# Reshaping a minibinder against a bacterial DUF2508 protein

Our target is a bacterial protein of the DUF2508 family. Its site is a long, mostly helical surface, where hydrophobic side chains and tyrosines lie among charged and polar groups.

Target sequence: MFGKKKNPATYDEKYLLQELMMTKKAMYTAYSNLDNVTDPDLIDCYIYQLNSEQKRYNYLLAKAKESQLSASEF

We begin with a minibinder of 75 residues, made of two helices and a short tail.

Starting sequence: SARQGAKIIEKVIRNVQARLESTKAKLKKAKEAGDSDEIVEALERAVRNLALVKKRLKQLLETLKENADNFNAFD

Predicted starting complex, target first:
Amino acid sequence: MFGKKKNPATYDEKYLLQELMMTKKAMYTAYSNLDNVTDPDLIDCYIYQLNSEQKRYNYLLAKAKESQLSASEF
Amino acid sequence: SARQGAKIIEKVIRNVQARLESTKAKLKKAKEAGDSDEIVEALERAVRNLALVKKRLKQLLETLKENADNFNAFD
């Protein structure tokens, strides 16, 4: 309790930020793969992957903002 | 960055468009040559699939543009 005031980042917030970074890197990798693929079925797979990763990224970003706001209430 | 992702999608759209035009030309030639129904139908399916993938790539580009601030948050 006492130390949380001086260090607002929580264990859960640290993992959320790590997952955000991993999701963004996965999106960059998928865009790079899209650049090199010619098979239209595989292109379509990357399109679905990128849409899914964008939704996951937005979800994790919202959760990270909630955690930051909750921590600041102390 | 979202700008770099957009450039990649735009490049892929151009490549798909070029392949779509090439496949349409192959379809025209196959019909003119009297190729089998199987060959013609396979080319028609390829044209439809390429057109659909192009449409989905354009939609993905718009999604990336709409979410650019979130995507750039960890640049």

Every structure and outcome here comes from computation, with no measured affinity behind it. We compare each variant with the baseline, the best design so far, and carry its substitutions forward only if it does better.

## I8F/F71L

In the binder's first helix, Ile8 rests against the target's Tyr31 and Asp35. Late in the second, Phe71 lies on target Met27 and Tyr28 and makes a backbone hydrogen bond to Lys24. Following I8F/F71L, the binder is predicted to bind far more weakly. No reliable pose emerges. Crowding at position 8 or the lost ring at 71 could be responsible.

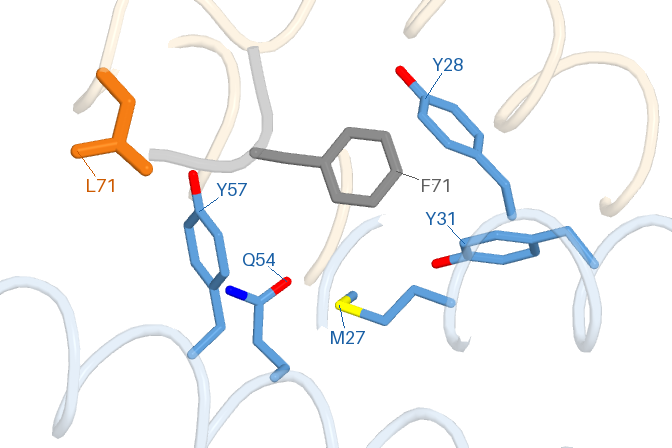
F71L, with the variant overlaid on the earlier pose, showing the old side chain in gray, the new in orange, and target residues including Met27, Tyr28 and Tyr57 in blue. The close-ups each come from a single predicted structure, whose polar contacts are dashed; the description keeps to bonds found in a majority of the models.

## V12L/R56K/F74Y

The binder's Val12 touches target Leu34, Arg56 pairs with Asp44 and leans on Ile47, and the tail's Phe74 covers Leu17, Leu20 and Lys24. Once these substitutions are made, the modelled binder holds the target more loosely. Leu12 adds target Ile43 and Lys56 keeps the salt bridge, but Tyr74 has no lasting contact. Perhaps its hydroxyl suits the leucine patch poorly.

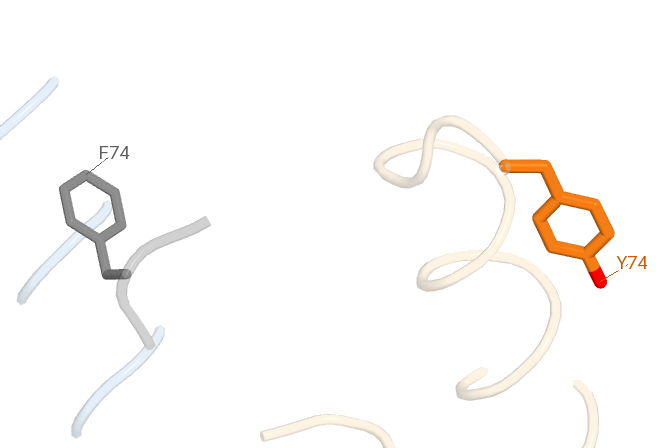
F74Y, with the old binder overlaid on the new pose and no target residue near enough to draw.

## L50W/D75F

The binder's Leu50 sits on target Pro40, while its terminal Asp75 forms a salt bridge with Lys24 and a hydrogen bond to Tyr28. As a variant of the baseline, L50W/D75F is predicted to be about equally effective. Trp50 still meets Pro40, Phe75 only grazes Lys24, and binder Arg19 loses its hydrogen bond to target Thr38. The terminal charge seems dispensable, unless the tryptophan compensates.

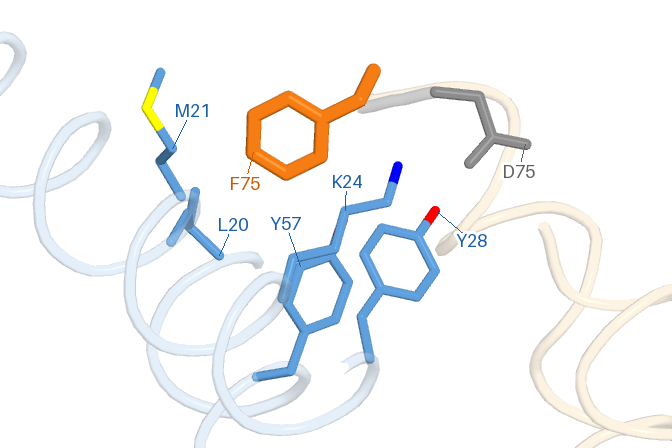
D75F beside target Leu20, Met21, Lys24, Tyr28 and Tyr57.

## N70P/F71Y/A73S

The binder's Asn70 touches target Leu61 and makes a backbone hydrogen bond to Tyr57. Next door, Phe71 lies on target Met27 and Tyr28, while Ala73 has no regular partner. Following these substitutions, computed binding is much weaker. Pro70 loses contact, Tyr71 takes over Asn70's partners, and Ser73 makes the backbone bond to Lys24. Proline, which lacks an amide hydrogen, may distort the helix and shift this segment.

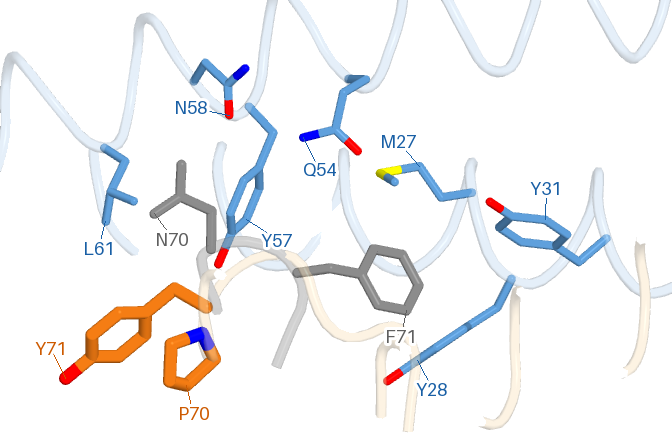
F71Y and N70P near target Met27, Tyr28, Tyr57 and Leu61.

## V53W

In the binder's second helix, Val53 nestles against target Pro40 and Ile43. Once tryptophan takes its place, the binder is expected to bind far more loosely, and it has no dependable pose. Here a single substitution is responsible, probably because the indole is too large for the space.

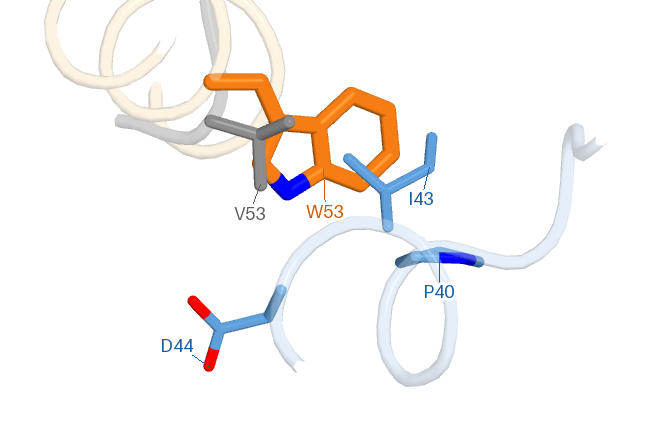
V53W beside target Pro40, Ile43 and Asp44.

## V12R/L64E/D75Q

The binder's Val12 meets target Leu34, Leu64 just brushes Tyr31, and Asp75 engages Lys24 and Tyr28. This variant is predicted to be a far weaker binder than the baseline. With no trustworthy pose, we can only suspect the cost of putting charges near nonpolar surface at positions 12 and 64.

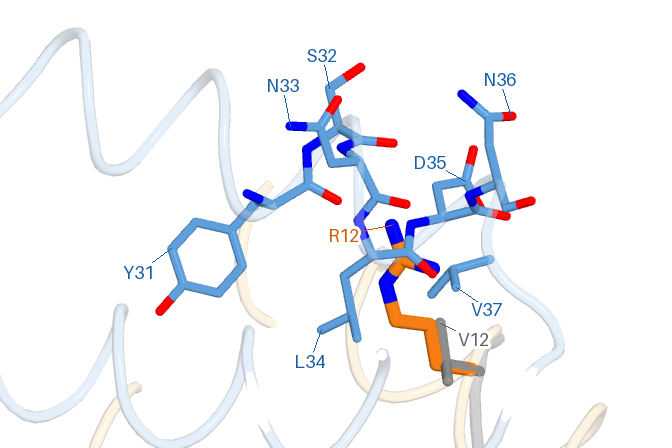
V12R, with the variant overlaid on the earlier pose, near target Tyr31, Leu34, Asp35 and Val37.

## F71V/A73L

We return to the binder's Phe71, on target Met27 and Tyr28, and the unengaged Ala73. Following F71V/A73L, modelled binding is weaker. Neither new residue keeps a contact, binder Asn70 leaves target Leu61, and Phe74 leaves Leu17 and Leu20. The ring at 71 may help seat this whole end of the binder.

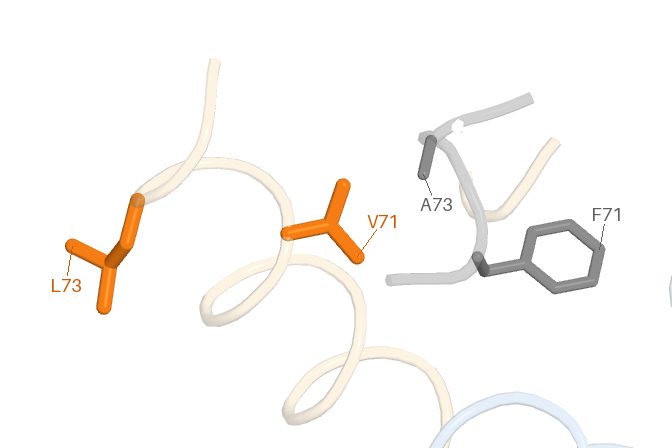
F71V and A73L, with the old binder overlaid on the new pose and no target residue within drawing range.

## L64E/N72D/A73E

These binder residues make little contact: Leu64 skims target Tyr31, Asn72 skims Lys24, and Ala73 has no steady partner. Once all three become acidic, the binder is predicted to bind far more loosely, with no convincing pose. Repulsion among the acids is possible, as is the cost of stripping water from Glu64, which also appeared in an earlier large loss.

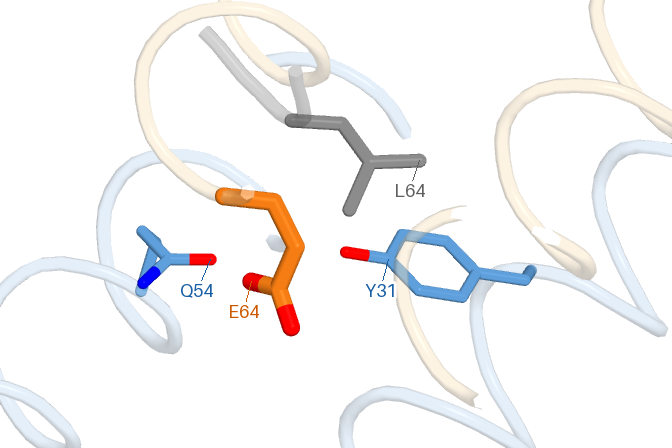
L64E near target Tyr31 and Gln54.

## V53A/R56L

The binder's Val53 fits against target Pro40 and Ile43, and one turn along, Arg56 reaches Asp44 and Ile47. Against the baseline, V53A/R56L is a much weaker binder in the prediction. Its placement is uncertain. Alanine offers less packing surface and leucine cannot form a salt bridge, so either could explain the loss.

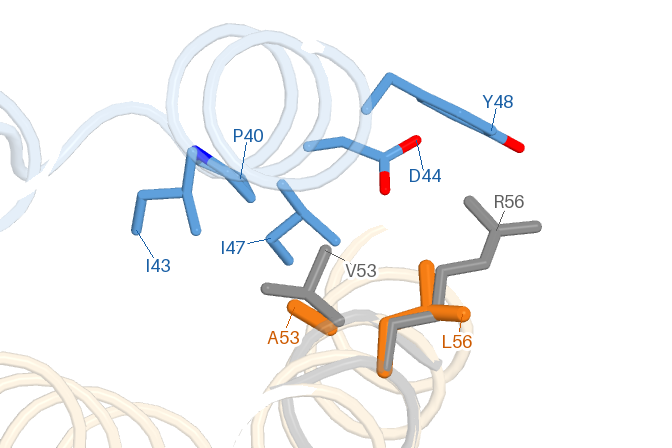
R56L and V53A, with the variant overlaid on the earlier pose, near target Pro40, Ile43, Asp44 and Ile47.

## L64W/N67T

The binder's Leu64 lightly touches target Tyr31, while Asn67 rests on Gln54 and hydrogen-bonds to Asn58. Following L64W/N67T, the binder is expected to bind more weakly. Trp64 spreads across target Met27, Tyr28 and Tyr31, and Thr67 meets Met27 and Gln54. However, the bond to Asn58 disappears, as does binder Phe71's backbone bond to Lys24. The added packing apparently fails to make up for them.

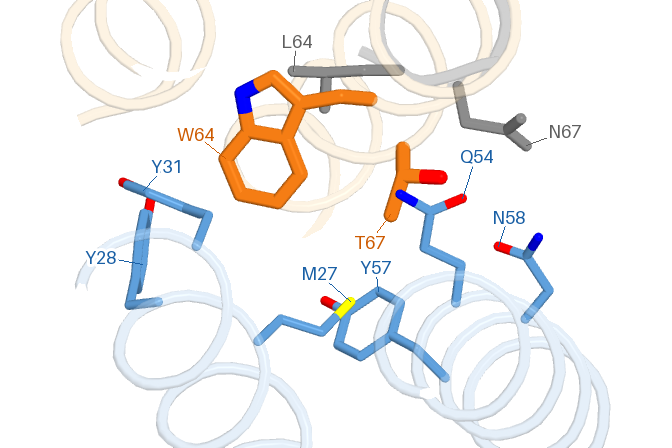
N67T and L64W among target Met27, Tyr28, Tyr31, Gln54 and Asn58.

## L50H

Now the binder's Leu50, which sits on target Pro40, changes alone. Once histidine is in place, the binder is predicted to bind more tightly, and this becomes our baseline. His50 still lies on Pro40, and binder Arg19 now rests against target Thr38. A compact polar ring may suit this spot, though the contacts don't really explain the gain.

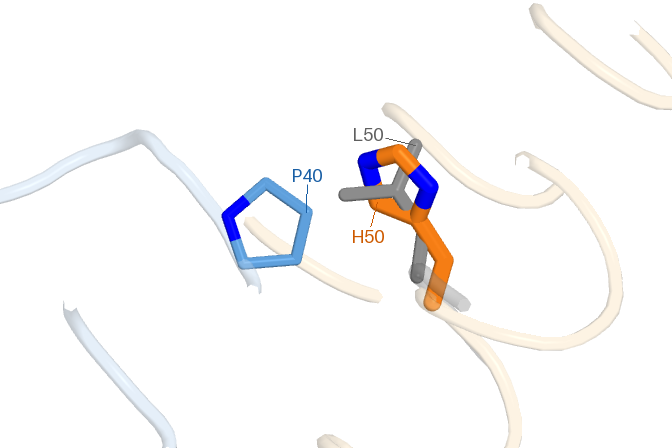
L50H beside target Pro40.

## N15R/R19Q

In the binder's first helix, Asn15 has no stable contact and Arg19 leans on target Thr38. As a variant of the baseline, N15R/R19Q is a stronger predicted binder, and we keep both substitutions.

Arg15 touches target Thr38 and hydrogen-bonds to the backbone of Asp35 and Val37, while Gln19 bonds to the backbone of Thr38. Binder Asn49 also regains a hydrogen bond to target Asp41. Where a helix gives way to a loop, backbone groups lie exposed, which plausibly suits these long polar side chains.

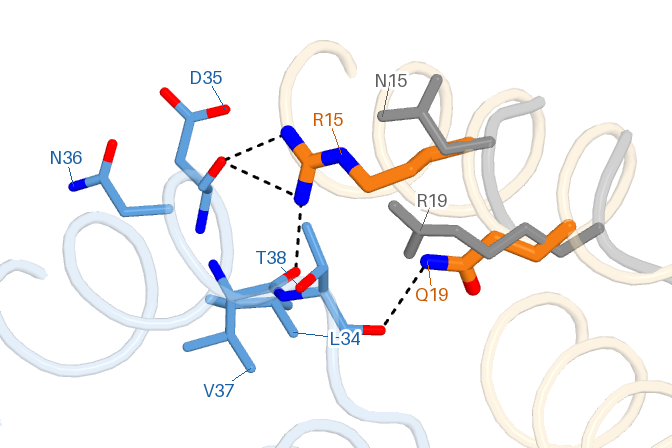
N15R and R19Q along target Leu34 through Thr38.

## G5P/N49T/N72D

The binder's Gly5 hardly reaches target Tyr31, Asn49 hydrogen-bonds to Asp41, and Asn72 grazes Lys24. Following G5P/N49T/N72D, computed binding is stronger, and all three join the baseline.

Pro5 lies against target Tyr28 and Tyr31, Thr49 trades the hydrogen bond for contact with Pro40, and Asp72 still only grazes Lys24. Binder Phe71 adds packing against Lys24 and a backbone bond to Tyr57. Proline often sits well on aromatic rings, so new nonpolar contact may help, but we cannot credit any one substitution.

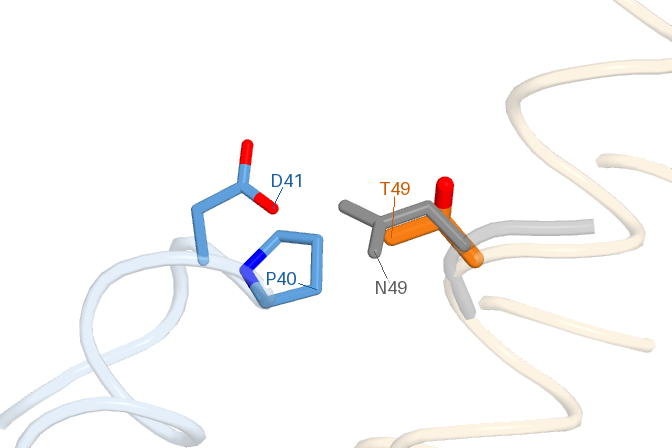
N49T beside target Pro40 and Asp41.

## E62Q/T63N

The binder's Glu62 makes no regular contact, and Thr63 just reaches target Asn51 and Gln54. With E62Q/T63N in place, the modelled binder binds about as before, so the baseline stands. Gln62 stays free and Asn63 brushes Asn51, suggesting that both positions are peripheral.

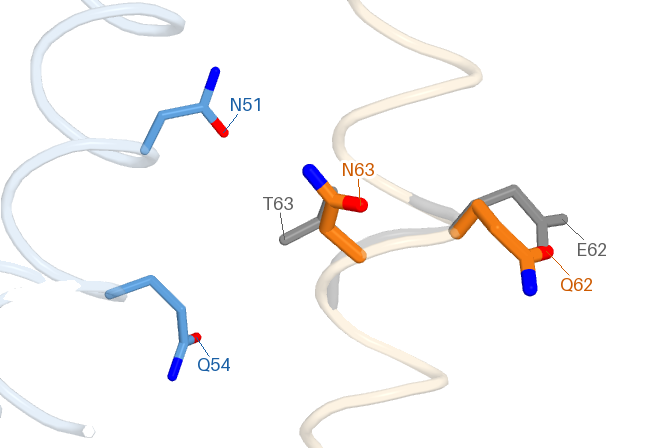
T63N and E62Q with target Asn51 and Gln54.

## L60I/N70Q/F74E

The binder's Leu60 touches target Leu50, and its Asn70 engages Tyr57, Asn58 and Leu61. Its Phe74 now covers Leu17, Leu20, Met21 and Tyr57. This variant is predicted to be a weaker binder than the baseline.

Ile60 keeps Leu50 and adds Ile47, but Gln70 shifts its hydrogen bonds to target Lys24 and Gln54, and Glu74 leaves the hydrophobic patch to pair with Lys24. Binder Asn67 also loses its partners. The new salt bridge probably cannot repay these losses.

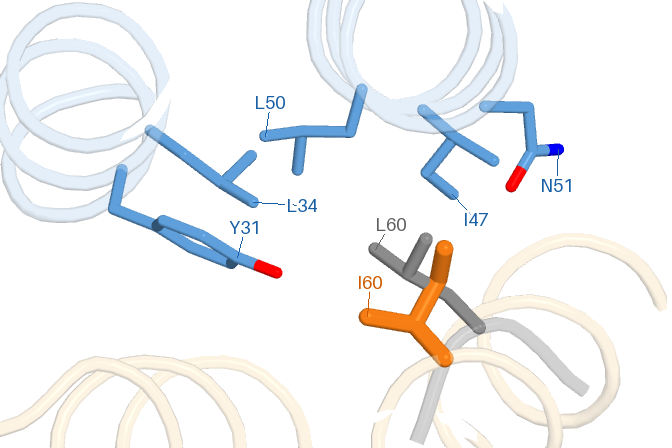
L60I among target Tyr31, Leu34, Ile47, Leu50 and Asn51.

## I9V/E38G/L52I

The binder's Ile9 rests on target Tyr31, while its Glu38 and Leu52 have no lasting contacts. Following these substitutions, predicted binding is about as strong as before, and we leave them behind. Val9 still reaches Tyr31, as binder Leu64 now does, and the other two remain unengaged. A slightly smaller side chain seems sufficient at position 9.

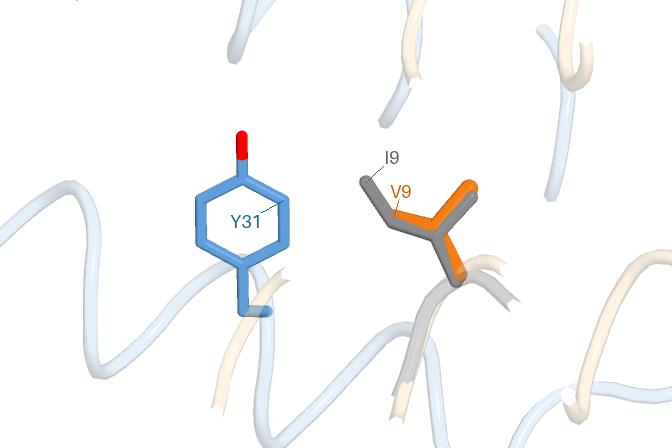
I9V beside target Tyr31.

## R15N/E62Q/T63S

The binder's Arg15 hydrogen-bonds to the backbone of target Leu34, Asp35 and Val37 and touches Thr38. Its Glu62 is free, and its Thr63 skims Asn51 and Gln54. Once these substitutions are made, the binder is expected to bind much as before, and the baseline stays.

None of the new residues holds a contact. Arginine's bonds may therefore add little beyond the water they displace, and the gain from N15R/R19Q may owe more to Gln19, although that substitution is never tested alone.

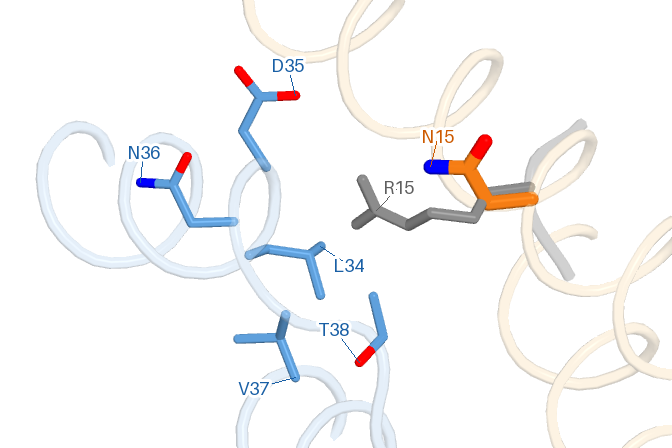
R15N along target Leu34 through Thr38.

## What this target wants from a binder

The best design carries G5P/N15R/R19Q/N49T/L50H/N72D. It is predicted to bind far better than the start, with a confidently modelled interface.

Final sequence: SARQPAKIIEKVIRRVQAQLESTKAKLKKAKEAGDSDEIVEALERAVRTHALVKKRLKQLLETLKENADNFDAFD

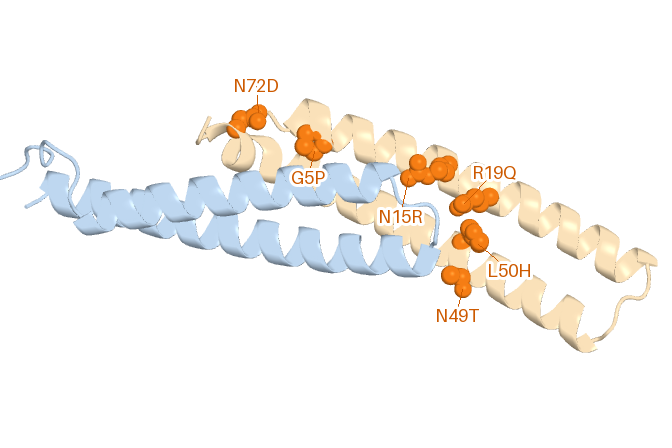
The whole final complex, with the target in pale blue, the binder in pale orange, and side chains that differ from the start as orange spheres.

Around the target's Pro40, Ile43 and Asp44, the predictions favor a close fit: valine at binder position 53, arginine at 56, and histidine at 50, the only substitution shown to help alone. Binder Leu57 and Leu60 extend the hydrophobic contact toward target Ile47 and Leu50. Near the tail, the predictions favor phenylalanines at 71 and 74, on the target's Met27 and Tyr28 and its leucine patch respectively, with asparagines at 67 and 70 supplying hydrogen bonds.

The favored first helix sets nonpolar side chains at 5, 8, 9 and 12 against target Tyr28, Tyr31 and Leu34, and offers Gln19 to the backbone of Thr38. Binder positions 15, 62 and 63 appear forgiving.

Above all, the predictions argue against tryptophan's bulk at 53. From combined substitutions, and so less certainly, they also discourage charges at 12, 64 and 74, proline at 70, and replacing either phenylalanine at 71 or 74.